# Side-chain changes in a minibinder for a cyanobacterial cyclic nucleotide-binding domain-containing protein

Target, a cyclic nucleotide-binding domain-containing protein from Cyanophyceae: MGELQPKKSSPKSQSNWTLRDLLRRVTYFETCTDLELRRLIEYGYRQLFPVGQIVCQENDPGDSFYIILNGSVEVFSQRTEKYIATLHAGEFFGEMSLLLGVPRSATVRTLEDSILFVVSHNDLQQLLVEHQELADDIAQKLSERQQALRNLGLLDDGAFEETPFIRIRKQIQTLFGI

Starting binder: MTKEEFRERFFDVLERASRGEPISASDLGLGPDDEVVFLDASGGLRHESAREFMKILARNVPYYAFEFLQAEAERSR

A model of the two together, with the target as the first chain:
Amino acid sequence: MGELQPKKSSPKSQSNWTLRDLLRRVTYFETCTDLELRRLIEYGYRQLFPVGQIVCQENDPGDSFYIILNGSVEVFSQRTEKYIATLHAGEFFGEMSLLLGVPRSATVRTLEDSILFVVSHNDLQQLLVEHQELADDIAQKLSERQQALRNLGLLDDGAFEETPFIRIRKQIQTLFGI
Amino acid sequence: MTKEEFRERFFDVLERASRGEPISASDLGLGPDDEVVFLDASGGLRHESAREFMKILARNVPYYAFEFLQAEAERSR
């Protein structure tokens, strides 16, 4: 039997990744063990979104995070009437509302029938109860993000006496009870 | 330049880059050798010249566009 060779194809490396691989590529989940990612996959669910469906509405409260398994979405701001980006399979969105409890920053709409993996507040809460070090890891990465955004001028100085890490860790404790 | 002026320029740069239009450090009021500290798309903290940052920005527009909008949401509480 001759050696099997893979067919050459267009660059679309995301189509070859497992859902576990996609979750680990999300910065906030990179320290999860394989067992913890498996738990998150068990807690979350796949959902079909028909073409033209609004997945996230700008300024709505949001409590879910999404990975695109198949299909594509567009991101646009209704406030500024501007297109922002198109996201494809393997990409994700919605994590800041889940992690920080902030309103949705943009509207996300499907461009075609799409299958998304959904992680809700309750799903992440279950994981964090079992892996409390993950909450500290998430807070550290969010604090580094906040400092970088402040250095760029994209976040204002708040009237805060606490460090970004302490403030963010308290937000996570409030949001998830841990 | 005011913080609001800078943010308007940043958003404009993202729109132009999304359409494939050229962008440069001067569009943000930066010299090409000014140091910029930022997170790359993988979450790593980086220190680069503004010249290099603009190249990274242009290759990662969706990531930075989302970060810009998220920062706006965080500012408004």

Every structure and effect described here is computed rather than measured.

## Trial 1: asparagine in place of Glu67, lysine in place of Ala71

How does the binder fare with these changes in its third helix?

Prediction: It underperforms the start by far in silico and cannot be placed reliably. Glu67 forms a salt bridge with target Arg145, and Ala71 nestles against target Leu154 and Leu155. Losing the charge pair or crowding the leucines could be responsible.

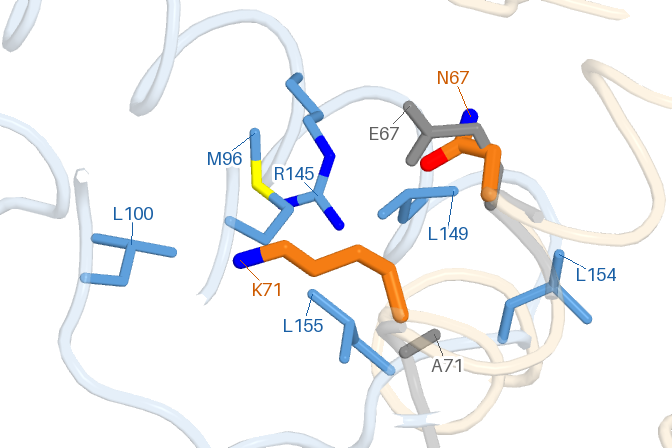
Asn67 and Lys71 overlaid on the earlier pose near target Arg145, Leu154 and Leu155, with old side chains gray, new ones orange and target residues blue. Each close-up shows one of several predicted models, with close polar atoms joined by dashes; a bond that most other predictions lack is treated as absent in the text.

## Trial 2: leucine in place of Ala71, serine in place of Glu74

What follows from this pair in the same helix?

Prediction: The variant heavily underperforms the start in silico, and its position is uncertain. Leucine suits a greasy patch but may be too large here, while serine cannot replace Glu74's salt bridge to target Arg145.

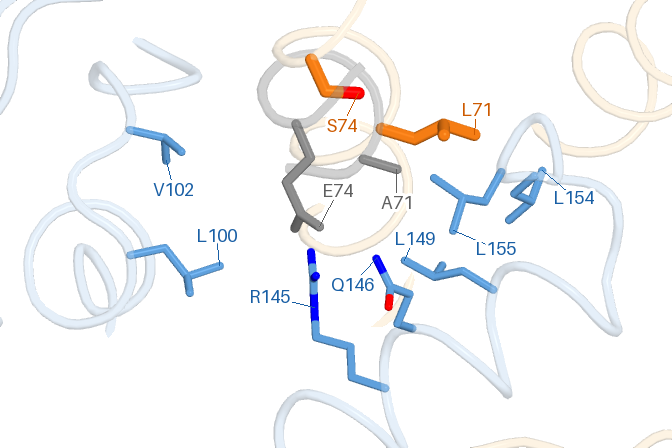
Leu71 and Ser74 with target Arg145, Leu154 and Leu155.

## Trial 3: lysine in place of Phe6, alanine in place of Gly44

What do changes in the binder's first helix and second strand bring?

Prediction: This design outperforms the start in silico and becomes the running best. Phe6 rests on target Leu152, which Lys6 only grazes, and position 44 has no lasting contact either way. Binder Arg7 gains packing against target Leu154, which may help, though neither change can be credited alone.

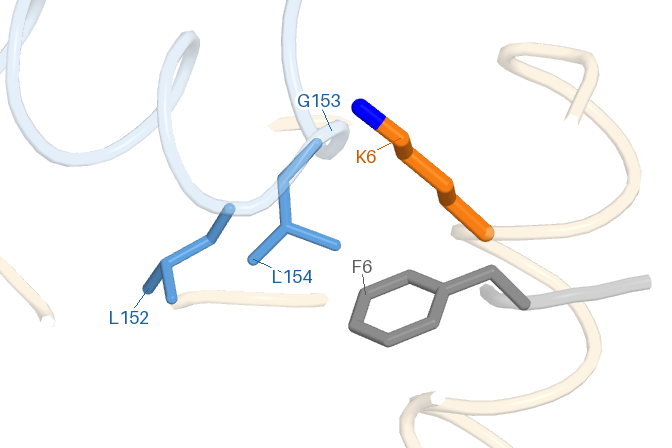
Lys6 with target Leu152, Gly153 and Leu154.

## Trial 4: methionine in place of Val36, aspartate in place of Glu72

How do a longer first-strand residue and a shorter third-helix acid compare?

Prediction: They underperform the running best in silico. Position 36 still just brushes target Leu152, and Asp72 keeps the salt bridge to target Arg79, so the contacts leave the decline unexplained.

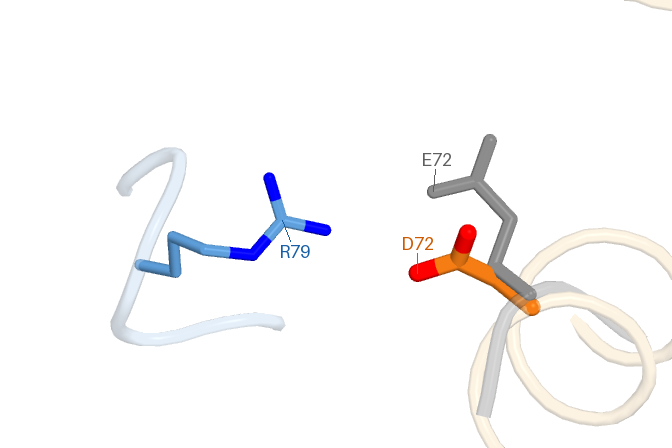
Asp72 with target Arg79.

## Trial 5: valine in place of Ala71, serine in place of Glu74

What happens when the binder pairs valine with serine here?

Prediction: In silico, it underperforms the running best. Val71 meets target Leu149 instead of Leu154 and Leu155, and binder Arg75 stops packing on that Leu155. Ser74 gives up glutamate's contacts with target Val102 and Arg145. Either change could account for the decline.

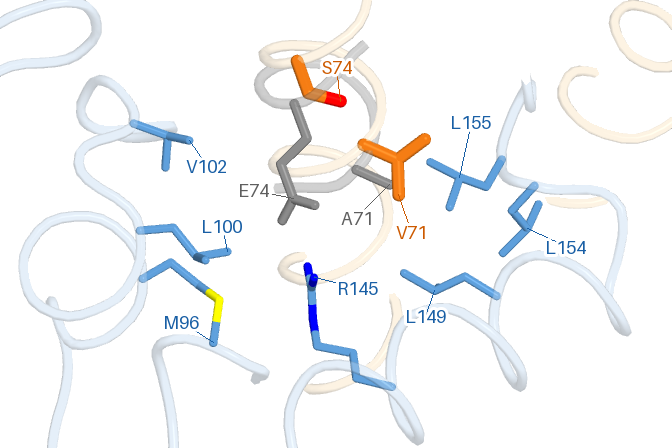
Val71 and Ser74 with target Val102, Arg145, Leu149, Leu154 and Leu155.

## Trial 6: glutamate in place of Lys3, lysine in place of Ala71

How does the binder respond to new charges in its first and third helices?

Prediction: It underperforms the running best by a wide margin in silico, with no dependable placement. Lys3's salt bridge to target Asp157 is removed, and a long, charged side chain again replaces the alanine beside the target's leucines.

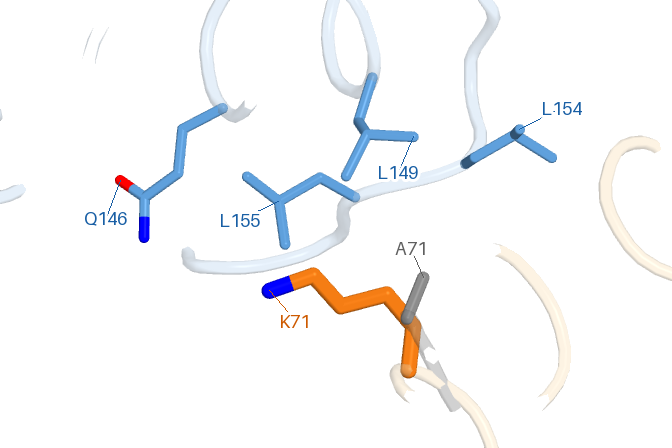
Lys71 with target Leu149, Leu154 and Leu155.

## Trial 7: histidine in place of Ser42, methionine in place of Pro62

What comes of larger residues in a binder loop and the third helix?

Prediction: The pair greatly underperforms the running best in silico, leaving the binding mode uncertain. Ser42 skims target Thr27, while Pro62 sits against target Ala85. Proline's compact, rigid ring may matter, but its role is not isolated.

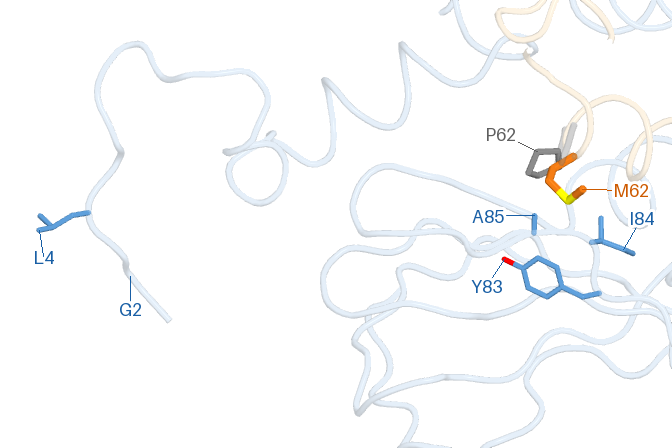
Met62 with target Tyr83, Ile84 and Ala85.

## Trial 8: glutamate in place of Lys3, tryptophan in place of Phe11

How do these two changes in the binder's first helix fare?

Prediction: Together they outperform the running best in silico, and both are carried forward. The larger Trp11 ring lies against target Thr80, whereas phenylalanine lies against target Lys82. Glu3 trades a salt bridge with target Asp157 for a like-charge encounter, so the new packing may outweigh some repulsion. The result also suggests that Lys71 was the main problem in trial 6.

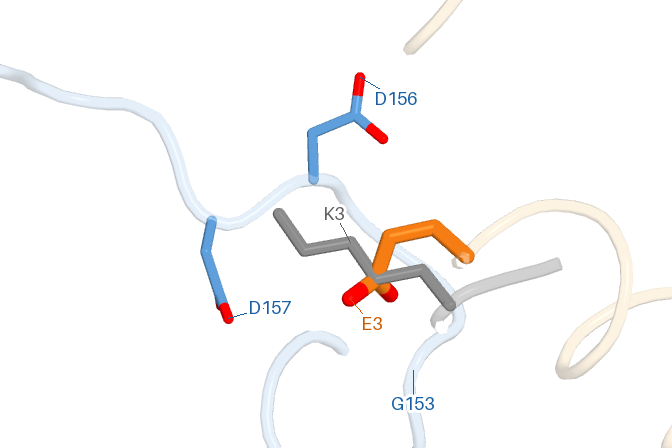
Glu3 with target Gly153, Asp156 and Asp157.

## Trial 9: isoleucine in place of Val36, phenylalanine in place of Leu39

What does more bulk on the binder's first strand do?

Prediction: The design underperforms the running best in silico. Position 36 stays marginal, while position 39 shifts from target Arg145 and Ala148 to Glu144 and Arg145. Binder Val37 and Phe38 lose packing on target Asn151 and Leu152, respectively, suggesting that the strand fits less closely.

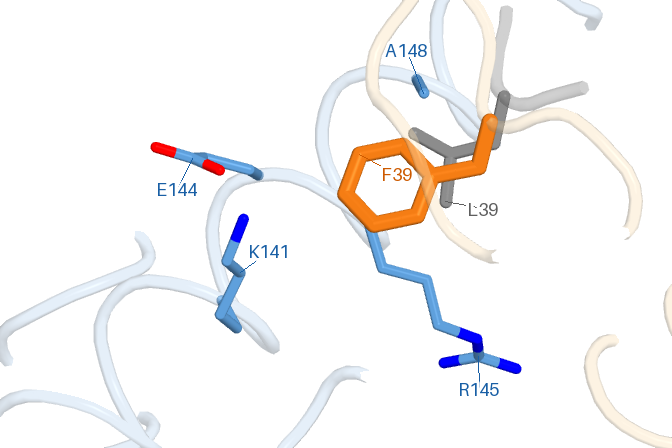
Phe39 with target Glu144, Arg145 and Ala148.

## Trial 10: glutamine in place of Phe66, aspartate in place of Gln70

What is the effect of this polar pair in the binder's third helix?

Prediction: The variant outperforms the running best in silico and takes over. Gln66 only brushes target Val75, where phenylalanine packs. Asp70 keeps glutamine's contact with target Met96 and hydrogen-bonds to target Ser105, despite the like charge of target Glu95 nearby.

Binder Phe10, Val37 and Leu45 gain packing on target Leu152, Gln147 and Glu144, respectively, though binder Phe38 loses its own on that leucine. The gain may reflect a better overall fit.

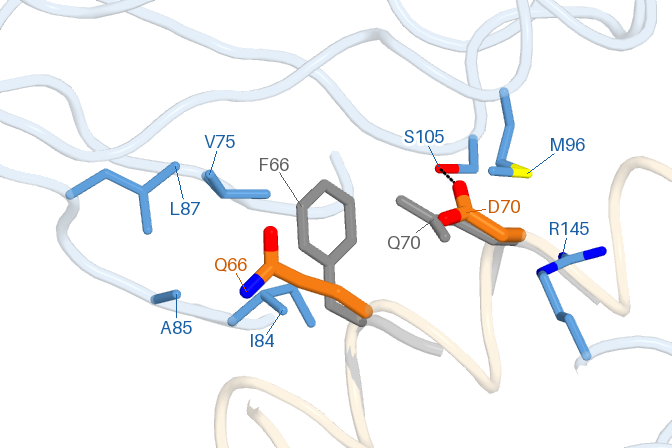
Gln66 and Asp70 with target Val75, Met96 and Ser105.

## Trial 11: tyrosine in place of Phe53, tyrosine in place of Glu72

How do tyrosines fare in the binder's second and third helices?

Prediction: They markedly underperform the running best in silico, and no reliable arrangement emerges. Tyr53 adds a hydroxyl to a ring that packs against target Leu152, and Tyr72 lacks the charge to pair with target Arg79. Either could be costly.

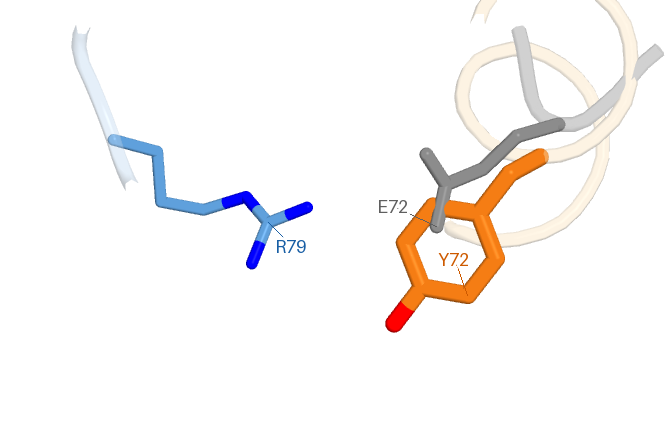
Tyr72 overlaid on the earlier pose with target Arg79.

## Trial 12: aspartate in place of Glu67, tryptophan in place of Glu72

What happens when two of the binder's third-helix glutamates change together?

Prediction: This variant severely underperforms the running best in silico and cannot be confidently positioned. Aspartate may be too short for Glu67's salt bridge to target Arg145, and tryptophan cannot form Glu72's to target Arg79.

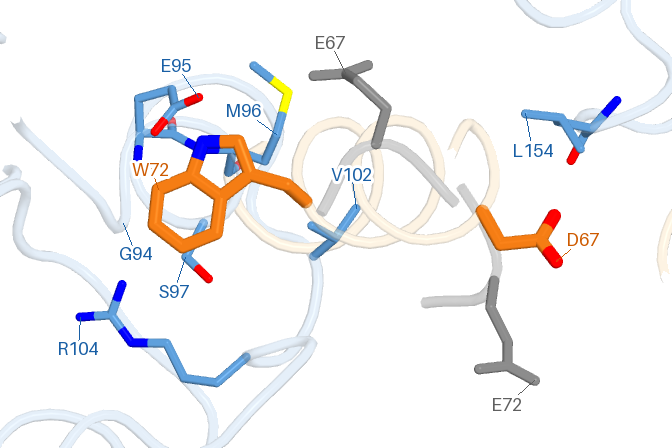
Asp67 and Trp72 overlaid on the earlier pose with target Glu95, Met96 and Arg104.

## Trial 13: glutamate in place of Asp70, lysine in place of Ala71

How does the binder take these neighboring changes?

Prediction: In silico it underperforms the running best by far, with its placement in doubt. Longer Glu70 might disturb the hydrogen bond to target Ser105. Lys71 is the likelier cause, since it accompanies this result with three different partners.

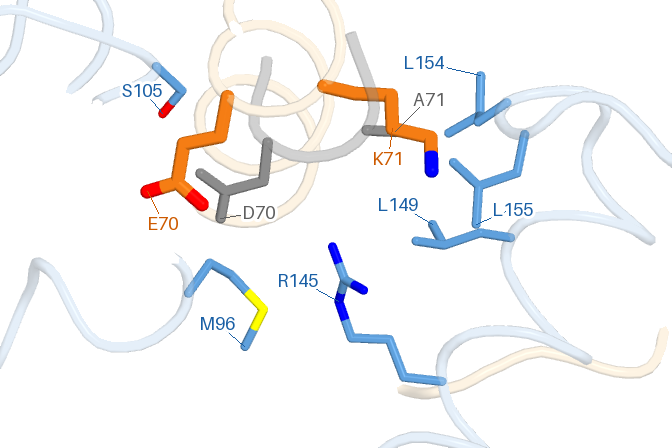
Glu70 and Lys71 overlaid on the earlier pose with target Met96, Ser105, Leu154 and Leu155.

## Trial 14: glutamine in place of Glu3, serine in place of Arg51

What does removing charges from the binder's first two helices do?

Prediction: The result underperforms the running best in silico. Gln3 turns a glancing contact with target Gly153 into a hydrogen bond to its backbone, and position 51 stays uninvolved. However, binder Val37 loses target Gln147 and a backbone hydrogen bond to Asn151, and binder Leu45 loses target Glu144. These losses may outweigh the new contacts.

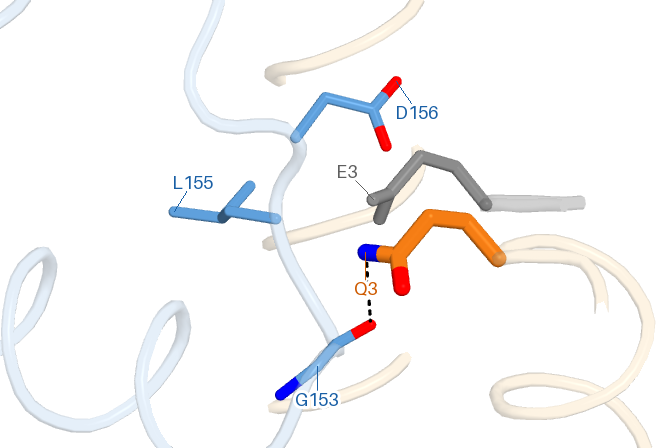
Gln3 with target Gly153, Leu155 and Asp156.

## Trial 15: leucine in place of Glu3, asparagine in place of Leu69

What follows when the binder gains one leucine and gives up another?

Prediction: It underperforms the running best substantially in silico. Leu3 reaches target Leu154 and Leu155, but polar Asn69 leaves target Ile84 for Ser105. Binder Ala71 loses target Leu154, and binder Val37 loses its hydrogen bond, suggesting a shift across the interface.

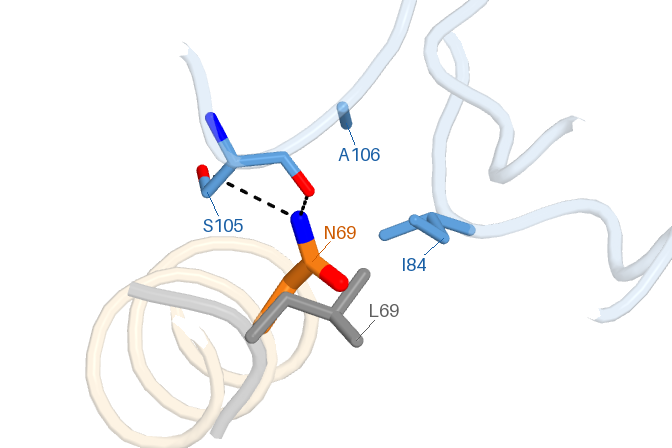
Asn69 with target Ile84, Ser105 and Ala106.

## Trial 16: arginine in place of Lys55, serine in place of Glu74

How do these changes in the binder's second and third helices compare?

Prediction: They underperform the running best by a large margin in silico. Neither residue at 55 holds a target contact, which points toward Ser74. Glutamate packs against target Leu100, Val102 and Leu155 and pairs with Arg145, whereas serine only grazes Val102 and Leu155.

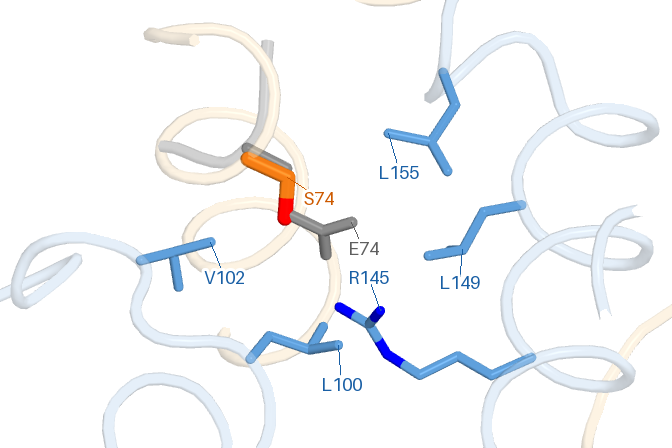
Ser74 with target Leu100, Val102, Arg145 and Leu155.

## Trial 17: methionine in place of Phe38, leucine in place of Glu74

What does this hydrophobic pair do in the binder's first strand and third helix?

Prediction: The design strongly underperforms the running best in silico. Position 38 touches the target only lightly either way. Leu74 retains target Leu155 but loses Leu100, Val102 and the Arg145 salt bridge, suggesting that greasy bulk cannot replace glutamate's reach and charge.

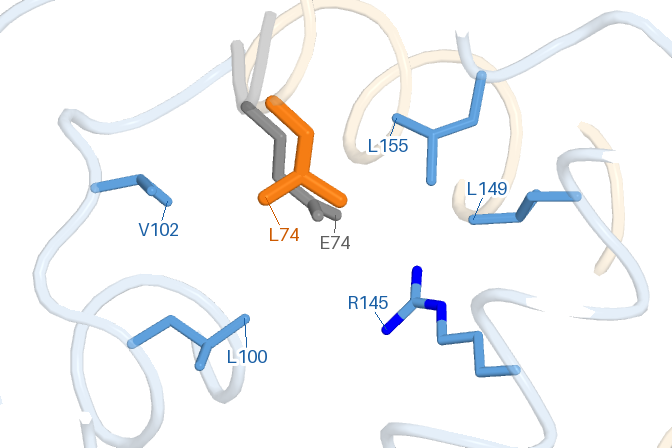
Leu74 with target Leu100, Val102, Arg145 and Leu155.

## What this target wants from a binder

The overall best comes from trial 10 and far outperforms the start in silico: MTEEEKRERFWDVLERASRGEPISASDLGLGPDDEVVFLDASGALRHESAREFMKILARNVPYYAQEFLDAEAERSR

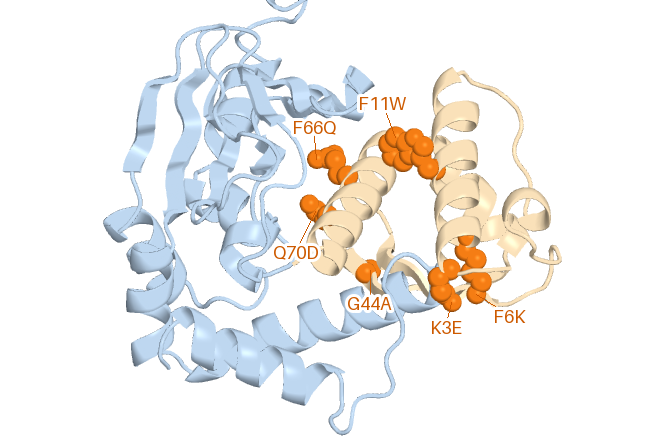
The final complex, with the target pale blue, the binder pale orange and the changed side chains (Glu3, Lys6, Trp11, Ala44, Gln66 and Asp70) as orange spheres.

The predictions favor an interface built around the binder's third helix, with glutamates at 67 and 74 facing target Arg145 and another at 72 facing target Arg79. They favor small Ala71 against target Leu154 and Leu155, and nonpolar Pro62 and Leu69 against target Ala85 and Ile84. Binder Asp70, which arrives together with Gln66, supplies a hydrogen bond to target Ser105.

Outside that helix, the favored design keeps binder Phe10 and Phe53 against target Leu152, and the first strand's Val37 and Leu39 along the target helix from Arg145 to Asn151.

Because every trial pairs two changes, these preferences are inferences. The predictions argue most consistently against enlarging binder position 71, especially to lysine, and against removing the acid at 74.